# Mutations in a nanobody directed at a DnaA C-terminal domain protein

An arginine on a target helix sits at the centre of this site, contacted by all three binding loops (CDRs) of the starting nanobody. The target is a chromosomal replication initiator DnaA C-terminal domain-containing protein from Sphingomonadales. All structures and outcomes here are computed predictions, untested by experiment.

Target sequence: MLSGSRSHDHGRRKRRMRTLIPVEKLVDGASFMFGMLPEVITGRSRQARIFRARSSVALAARVAGYSYPQIGLQLGRDHKVIMNACDRAEEFYRKDPLFKRRCDMLIGMARNFQEAANDNDPAKENGSAAAGNECAAII

Starting nanobody: QVQLVESGGGLVQVGGSLRLSCVVSGSFSGLSRIGWYRQAPGKRREMVADILSPAFINYAGSVKGRFTISRDNAKKTSYLQMNNVKPEDTGVYYCRLDSRGDYWGQGTQVTVSS

Numbering is sequential along each chain and follows no antibody scheme. The central arginine is target R62, which forms a salt bridge with binder D98. Each variant mutates the incumbent, the best binder so far.

## F56->Y + D98->S

In the model, F56->Y + D98->S renders the binder far less sticky toward the target. Binder F56, in CDR2, originally rests on target L59, V63, Y93 and I107, while D98, in CDR3, pairs with target R62. The variant has no reliable placement. Adding a hydroxyl to a greasy patch or removing the charge pair could each be responsible.

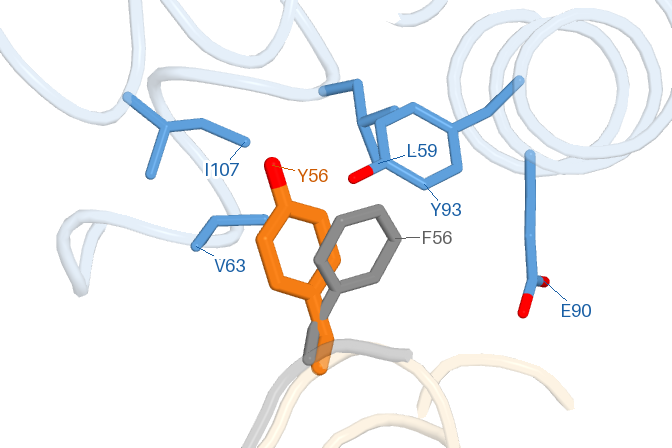
F56->Y overlaid on the incumbent's pose, with the old side chain gray, the new one orange, and target residues including L59, V63, Y93 and I107 blue. In every panel, a dashed line is a polar contact in that particular model; the discussion ignores those that don't recur across predictions.

## L31->V + F56->P

As a variant of the incumbent, L31->V + F56->P is predicted to be a much weaker binder. The backbone of binder L31, in CDR1, hydrogen-bonds to target R62 and Y68. Branched valine may disturb that geometry, and proline cannot supply the aromatic surface of F56. No dependable complex emerges.

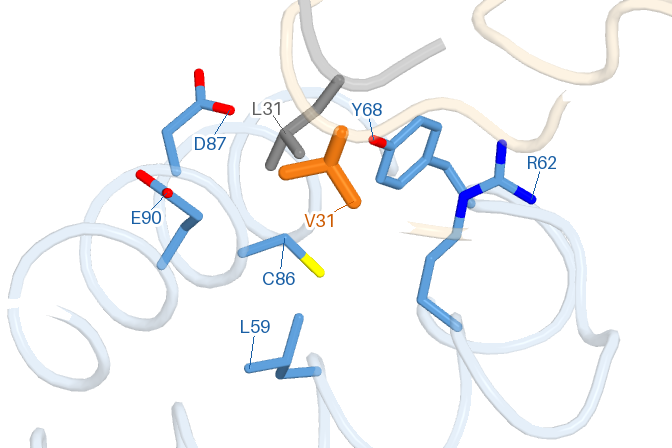
L31->V, with target residues including R62, Y68 and D87.

## S32->Q + S99->Q

Introduced into this binder, S32->Q + S99->Q is a large setback for predicted binding. Both serines only graze target R62, and S99 also brushes target Y68. The docking becomes uncertain, perhaps because longer side chains do not fit there.

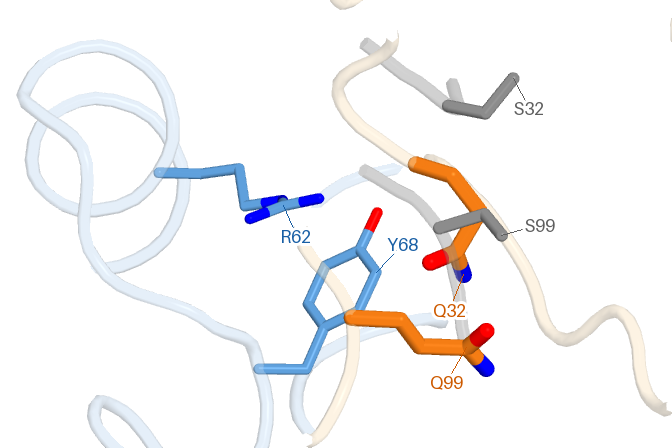
S32->Q + S99->Q, with target R62 and Y68.

## R33->I + F56->D

The model's verdict on R33->I + F56->D is severely impaired binding. Binder R33, in CDR1, hydrogen-bonds to the backbone of target R62 despite their like charges. Isoleucine cannot make that bond, and aspartate at 56 would bring charge to a hydrophobic patch. Either could explain why no convincing pose is found.

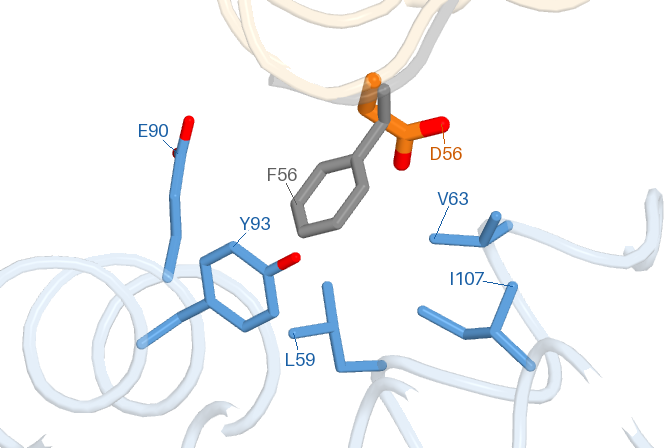
F56->D overlaid on the incumbent's pose, with target L59, V63, Y93 and I107.

## L31->R + R33->Q

With L31->R + R33->Q in place, the target is predicted to be engaged better than by the incumbent. Binder R31 keeps the backbone bonds, lies against target Y68 and M83, and forms a salt bridge with target D87. Binder Q33 makes only light contact but removes a positive charge beside target R62. The pose shifts, bringing framework Y37 and W104 onto target M17. Either mutation may contribute, and both are carried forward.

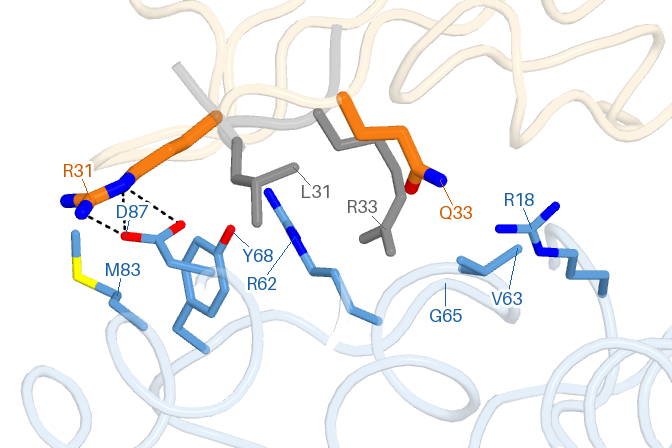
L31->R + R33->Q, with target residues including R62, Y68, M83 and D87.

## L52->Q

L52->Q in the binder strengthens predicted binding. This CDR2 leucine merely leans on target R62, whereas glutamine hydrogen-bonds to it, and binder Q33 gains a bond to the same arginine's backbone. A polar amide appears to suit this charged neighbour better. The mutation is kept.

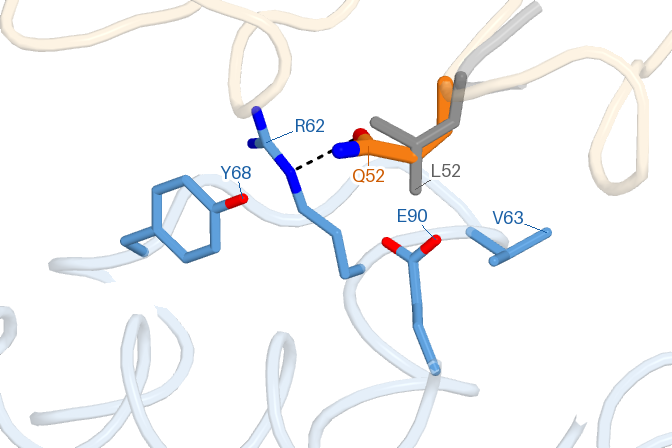
L52->Q, with target R62, V63, Y68 and E90.

## S53->R + F56->H

S53->R + F56->H makes the modelled binder much less sticky. Binder S53 only skims target E90, while F56 covers E90 and the hydrophobic patch. Histidine is smaller and more polar than phenylalanine, and arginine may crowd CDR2, but the pose is too uncertain to tell which matters.

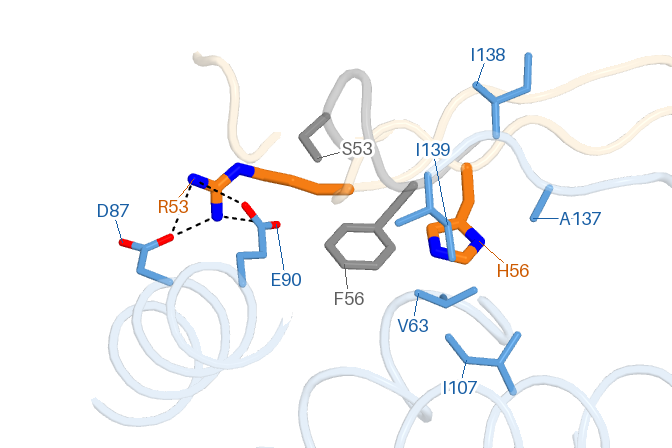
S53->R + F56->H, with target residues including V63, D87, E90 and I107.

## Q52->L + R96->T

Relative to the incumbent, Q52->L + R96->T is a far weaker binder in the prediction. Leucine trades the hydrogen bond to target R62 for packing against R62 and V63, and in the shifted pose binder Q33 and D98 also lose hydrogen bonds to that arginine. Reverting position 52 probably explains part of the loss. Binder position 96 has no lasting target contact before or after, so any role it plays is unexplained.

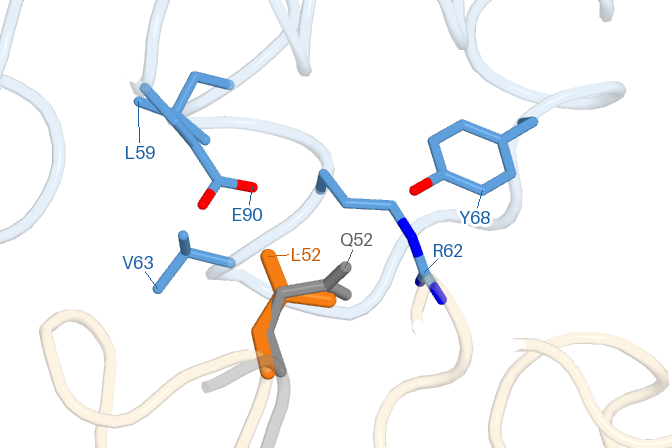
Q52->L, with target residues including R62, V63 and Y68.

## R31->M + Q33->Y

R31->M + Q33->Y is a major setback for computed binding. The nanobody docks differently: M31 holds none of the arginine's contacts with target R62, Y68, M83 and D87, and Y33 lies on target L98 instead of bonding to R62. Lost charge, added bulk or both may dislodge CDR1.

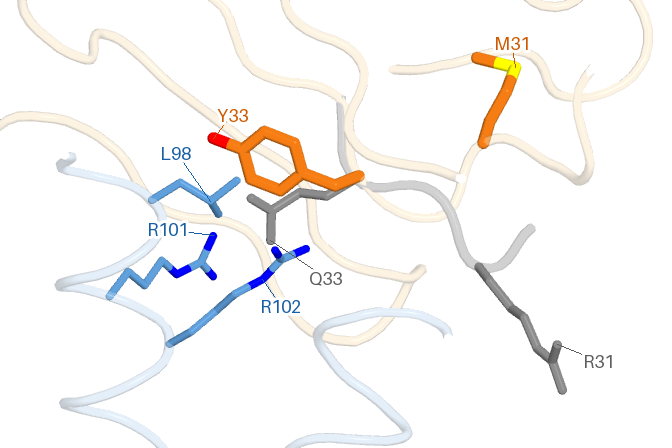
R31->M + Q33->Y, with the old binder overlaid on the new pose beside target L98, R101 and R102.

## D98->H + D102->W

The prediction for D98->H + D102->W is greatly impaired binding. Histidine lacks the negative charge with which binder D98 holds target R62, a plausible reason that no trustworthy pose remains. Binder D102, also in CDR3, has no persistent target contact, though tryptophan there could disturb the loop.

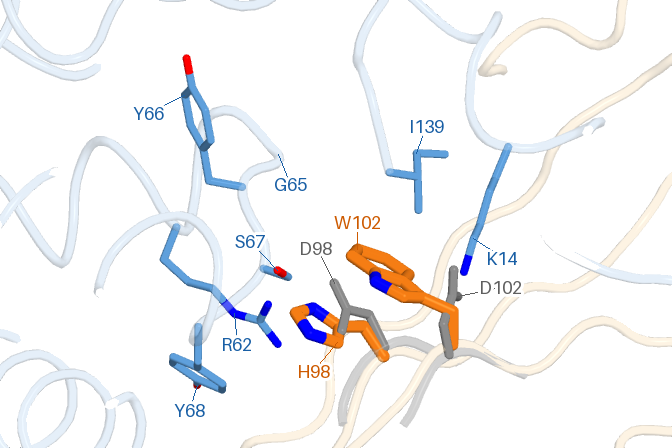
D98->H + D102->W overlaid on the incumbent's pose, with target residues including R62, S67 and Y68.

## R31->E + S53->L

With R31->E + S53->L, the target is expected to be engaged far worse than by the incumbent. Glutamate would face target D87 with a like charge in place of a salt bridge, and leucine would put a greasy group near target E90. These remain inferences, since the model cannot place the variant securely.

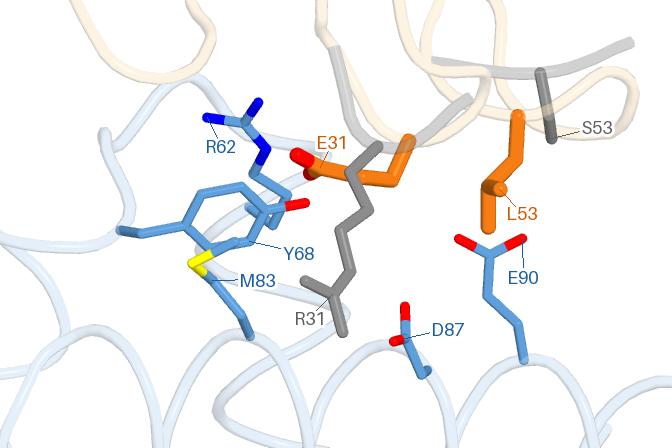
R31->E + S53->L overlaid on the incumbent's pose, with target residues including M83, D87 and E90.

## R31->M

R31->M alone weakens predicted binding. Methionine retains packing with target M83 and the backbone bond to Y68, but loses the salt bridge to D87 and the bond to R62. In the shifted pose, new hydrogen bonds from binder Q52 to target Y68 and binder S53 to target E90 do not compensate. This suggests that arginine contributes its charge as well as its length.

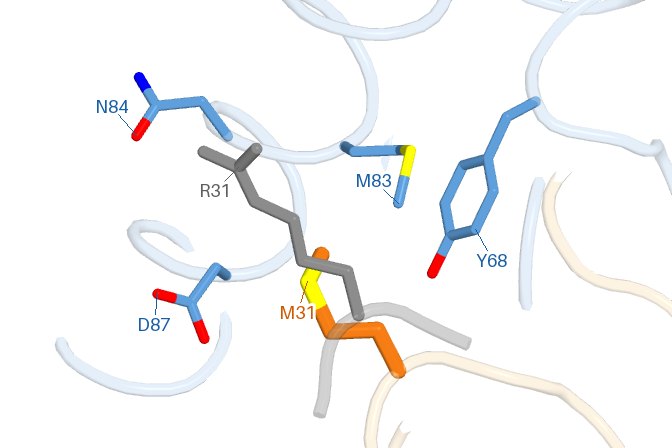
R31->M, with target Y68, M83, N84 and D87.

## R100->M

R100->M leaves the modelled binder about as sticky as before. This CDR3 arginine has no stable target contact, whereas methionine settles against target H79 and M83. The pose shifts, adding a bond from binder Q52 to target Y68 but parting framework M47 from target R18. Gains and losses may cancel, and the incumbent stays.

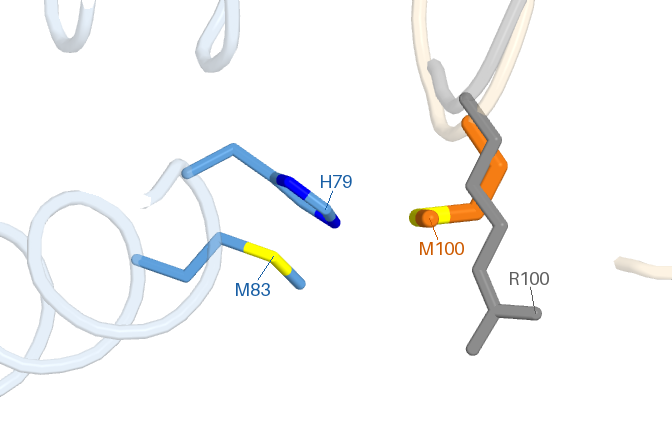
R100->M, with target H79 and M83.

## S53->Y + I57->L

As a variant of the incumbent, S53->Y + I57->L is computed to be a much weaker binder. Binder S53 lightly touches target E90, and the backbone of I57 bonds to target R111. A bulky ring or altered branching could distort CDR2, but there is no credible pose to confirm this.

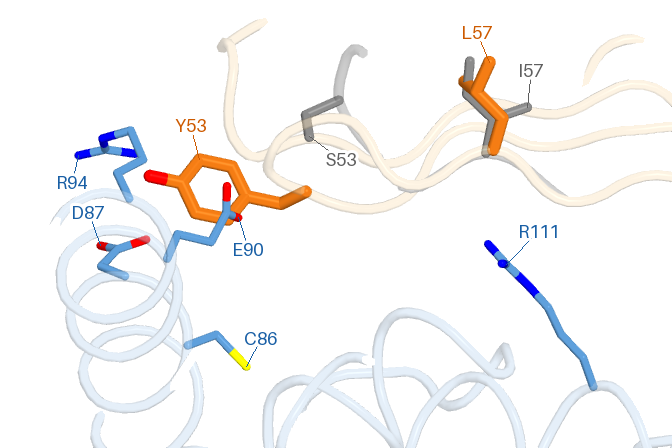
S53->Y + I57->L overlaid on the incumbent's pose, with target residues including E90 and R111.

## S99->P + R100->M

Introduced together, S99->P + R100->M is an improvement for predicted binding. Binder M100 again meets target H79 and M83, and binder Q52 again bonds to target Y68. Because R100->M alone is neutral, the gain points to proline, by itself or with methionine. P99 only grazes target R62 and Y68, so its contacts offer no explanation, although it may stiffen CDR3 in a useful shape. Both mutations are carried forward.

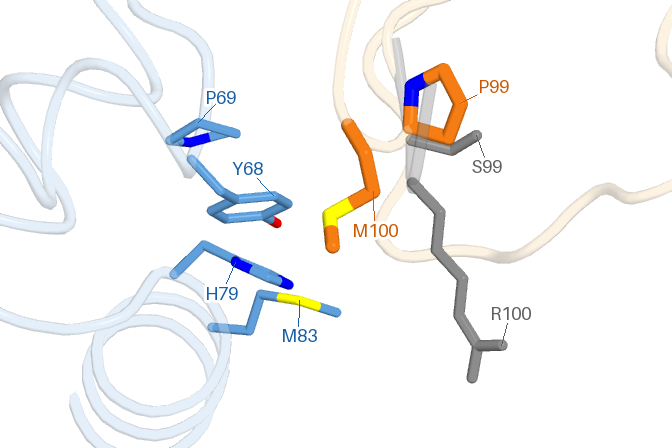
S99->P + R100->M, with target Y68, P69, H79 and M83.

## S32->V + F56->V

For S32->V + F56->V, the model returns sharply impaired binding. Valine at 56 probably cannot span the patch that phenylalanine covers, and at 32 it adds bulk where serine just reaches target R62. The variant finds no well-defined position on the target.

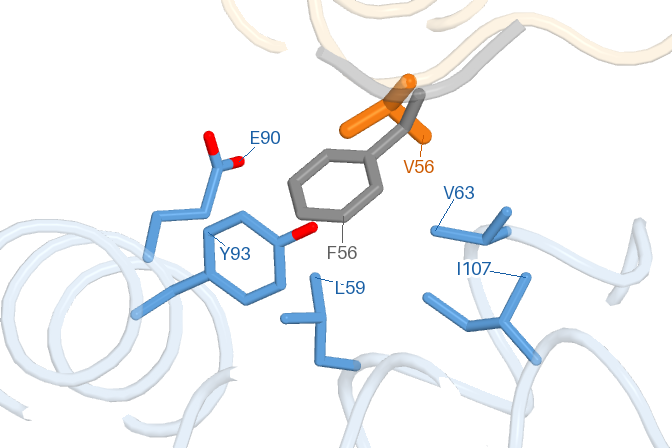
F56->V overlaid on the incumbent's pose, with target L59, V63, Y93 and I107.

## S32->E + A55->D

With S32->E + A55->D in place, predicted engagement is far worse than with the incumbent. Binder E32, like serine, only brushes target R62, and D55 meets target Y93 where alanine has no regular contact. The pose shifts and framework M47 leaves target R18. These modest changes do not readily explain so large a loss.

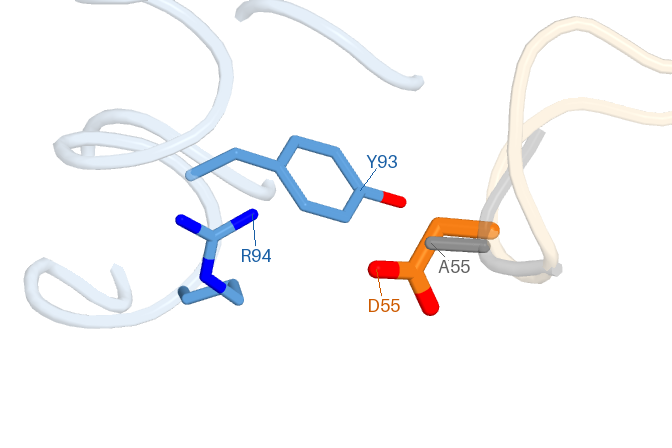
A55->D, with target Y93 and R94.

## F28->I + A55->D

F28->I + A55->D in the binder greatly weakens modelled binding. Neither F28 in CDR1 nor A55 in CDR2 contacts the target consistently, and the variant cannot be docked reliably. Contacts give no reason, though altered loop shape is possible.

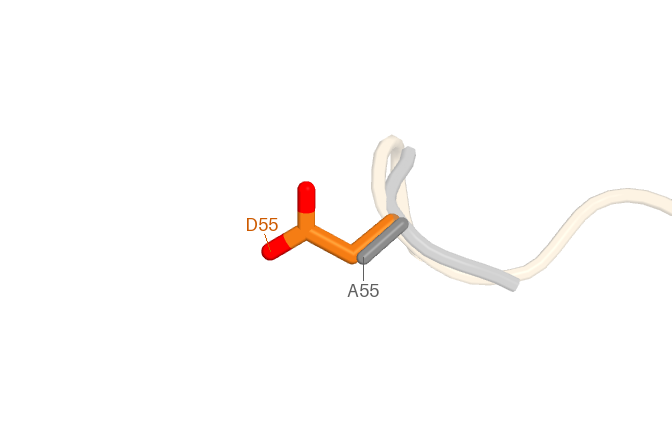
A55->D overlaid on the incumbent's pose, with no target residue near enough to draw.

## The final design and what the target favors

The best design carries L31->R + R33->Q + L52->Q + S99->P + R100->M. It is predicted to bind far better than the starting nanobody, with a confidently modelled interface.

Final nanobody: QVQLVESGGGLVQVGGSLRLSCVVSGSFSGRSQIGWYRQAPGKRREMVADIQSPAFINYAGSVKGRFTISRDNAKKTSYLQMNNVKPEDTGVYYCRLDPMGDYWGQGTQVTVSS

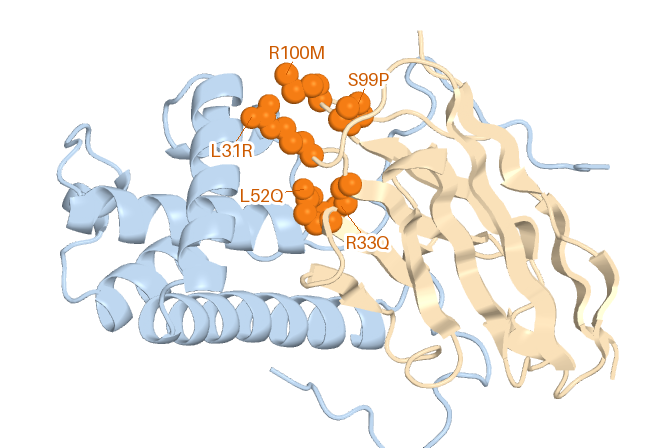
The final complex, with the target pale blue, the binder pale orange and the mutated side chains as orange spheres.

The predictions favor a binder that surrounds target R62 with polar partners: an acid at 98, amides at 33 and 52, and the backbone at 31. They also favor arginine at 31 to reach target D87, and phenylalanine at 56 to cover target L59, V63, Y93 and I107. In CDR3, they favor proline at 99 together with methionine at 100, which lies on target H79 and M83. Around this core, binder Y37 and W104 rest on target M17, binder D50 pairs with target R18, and binder I57 and N58 bond to target R111.

The predictions disfavor removing the positive charge at binder position 31 or returning 52 to leucine. Every variant that replaces binder F56 or D98, enlarges S32 or S53, or puts aspartate at 55 also fares much worse in the model. These changes are best avoided, although each is seen only alongside a second mutation and its individual cost is unknown.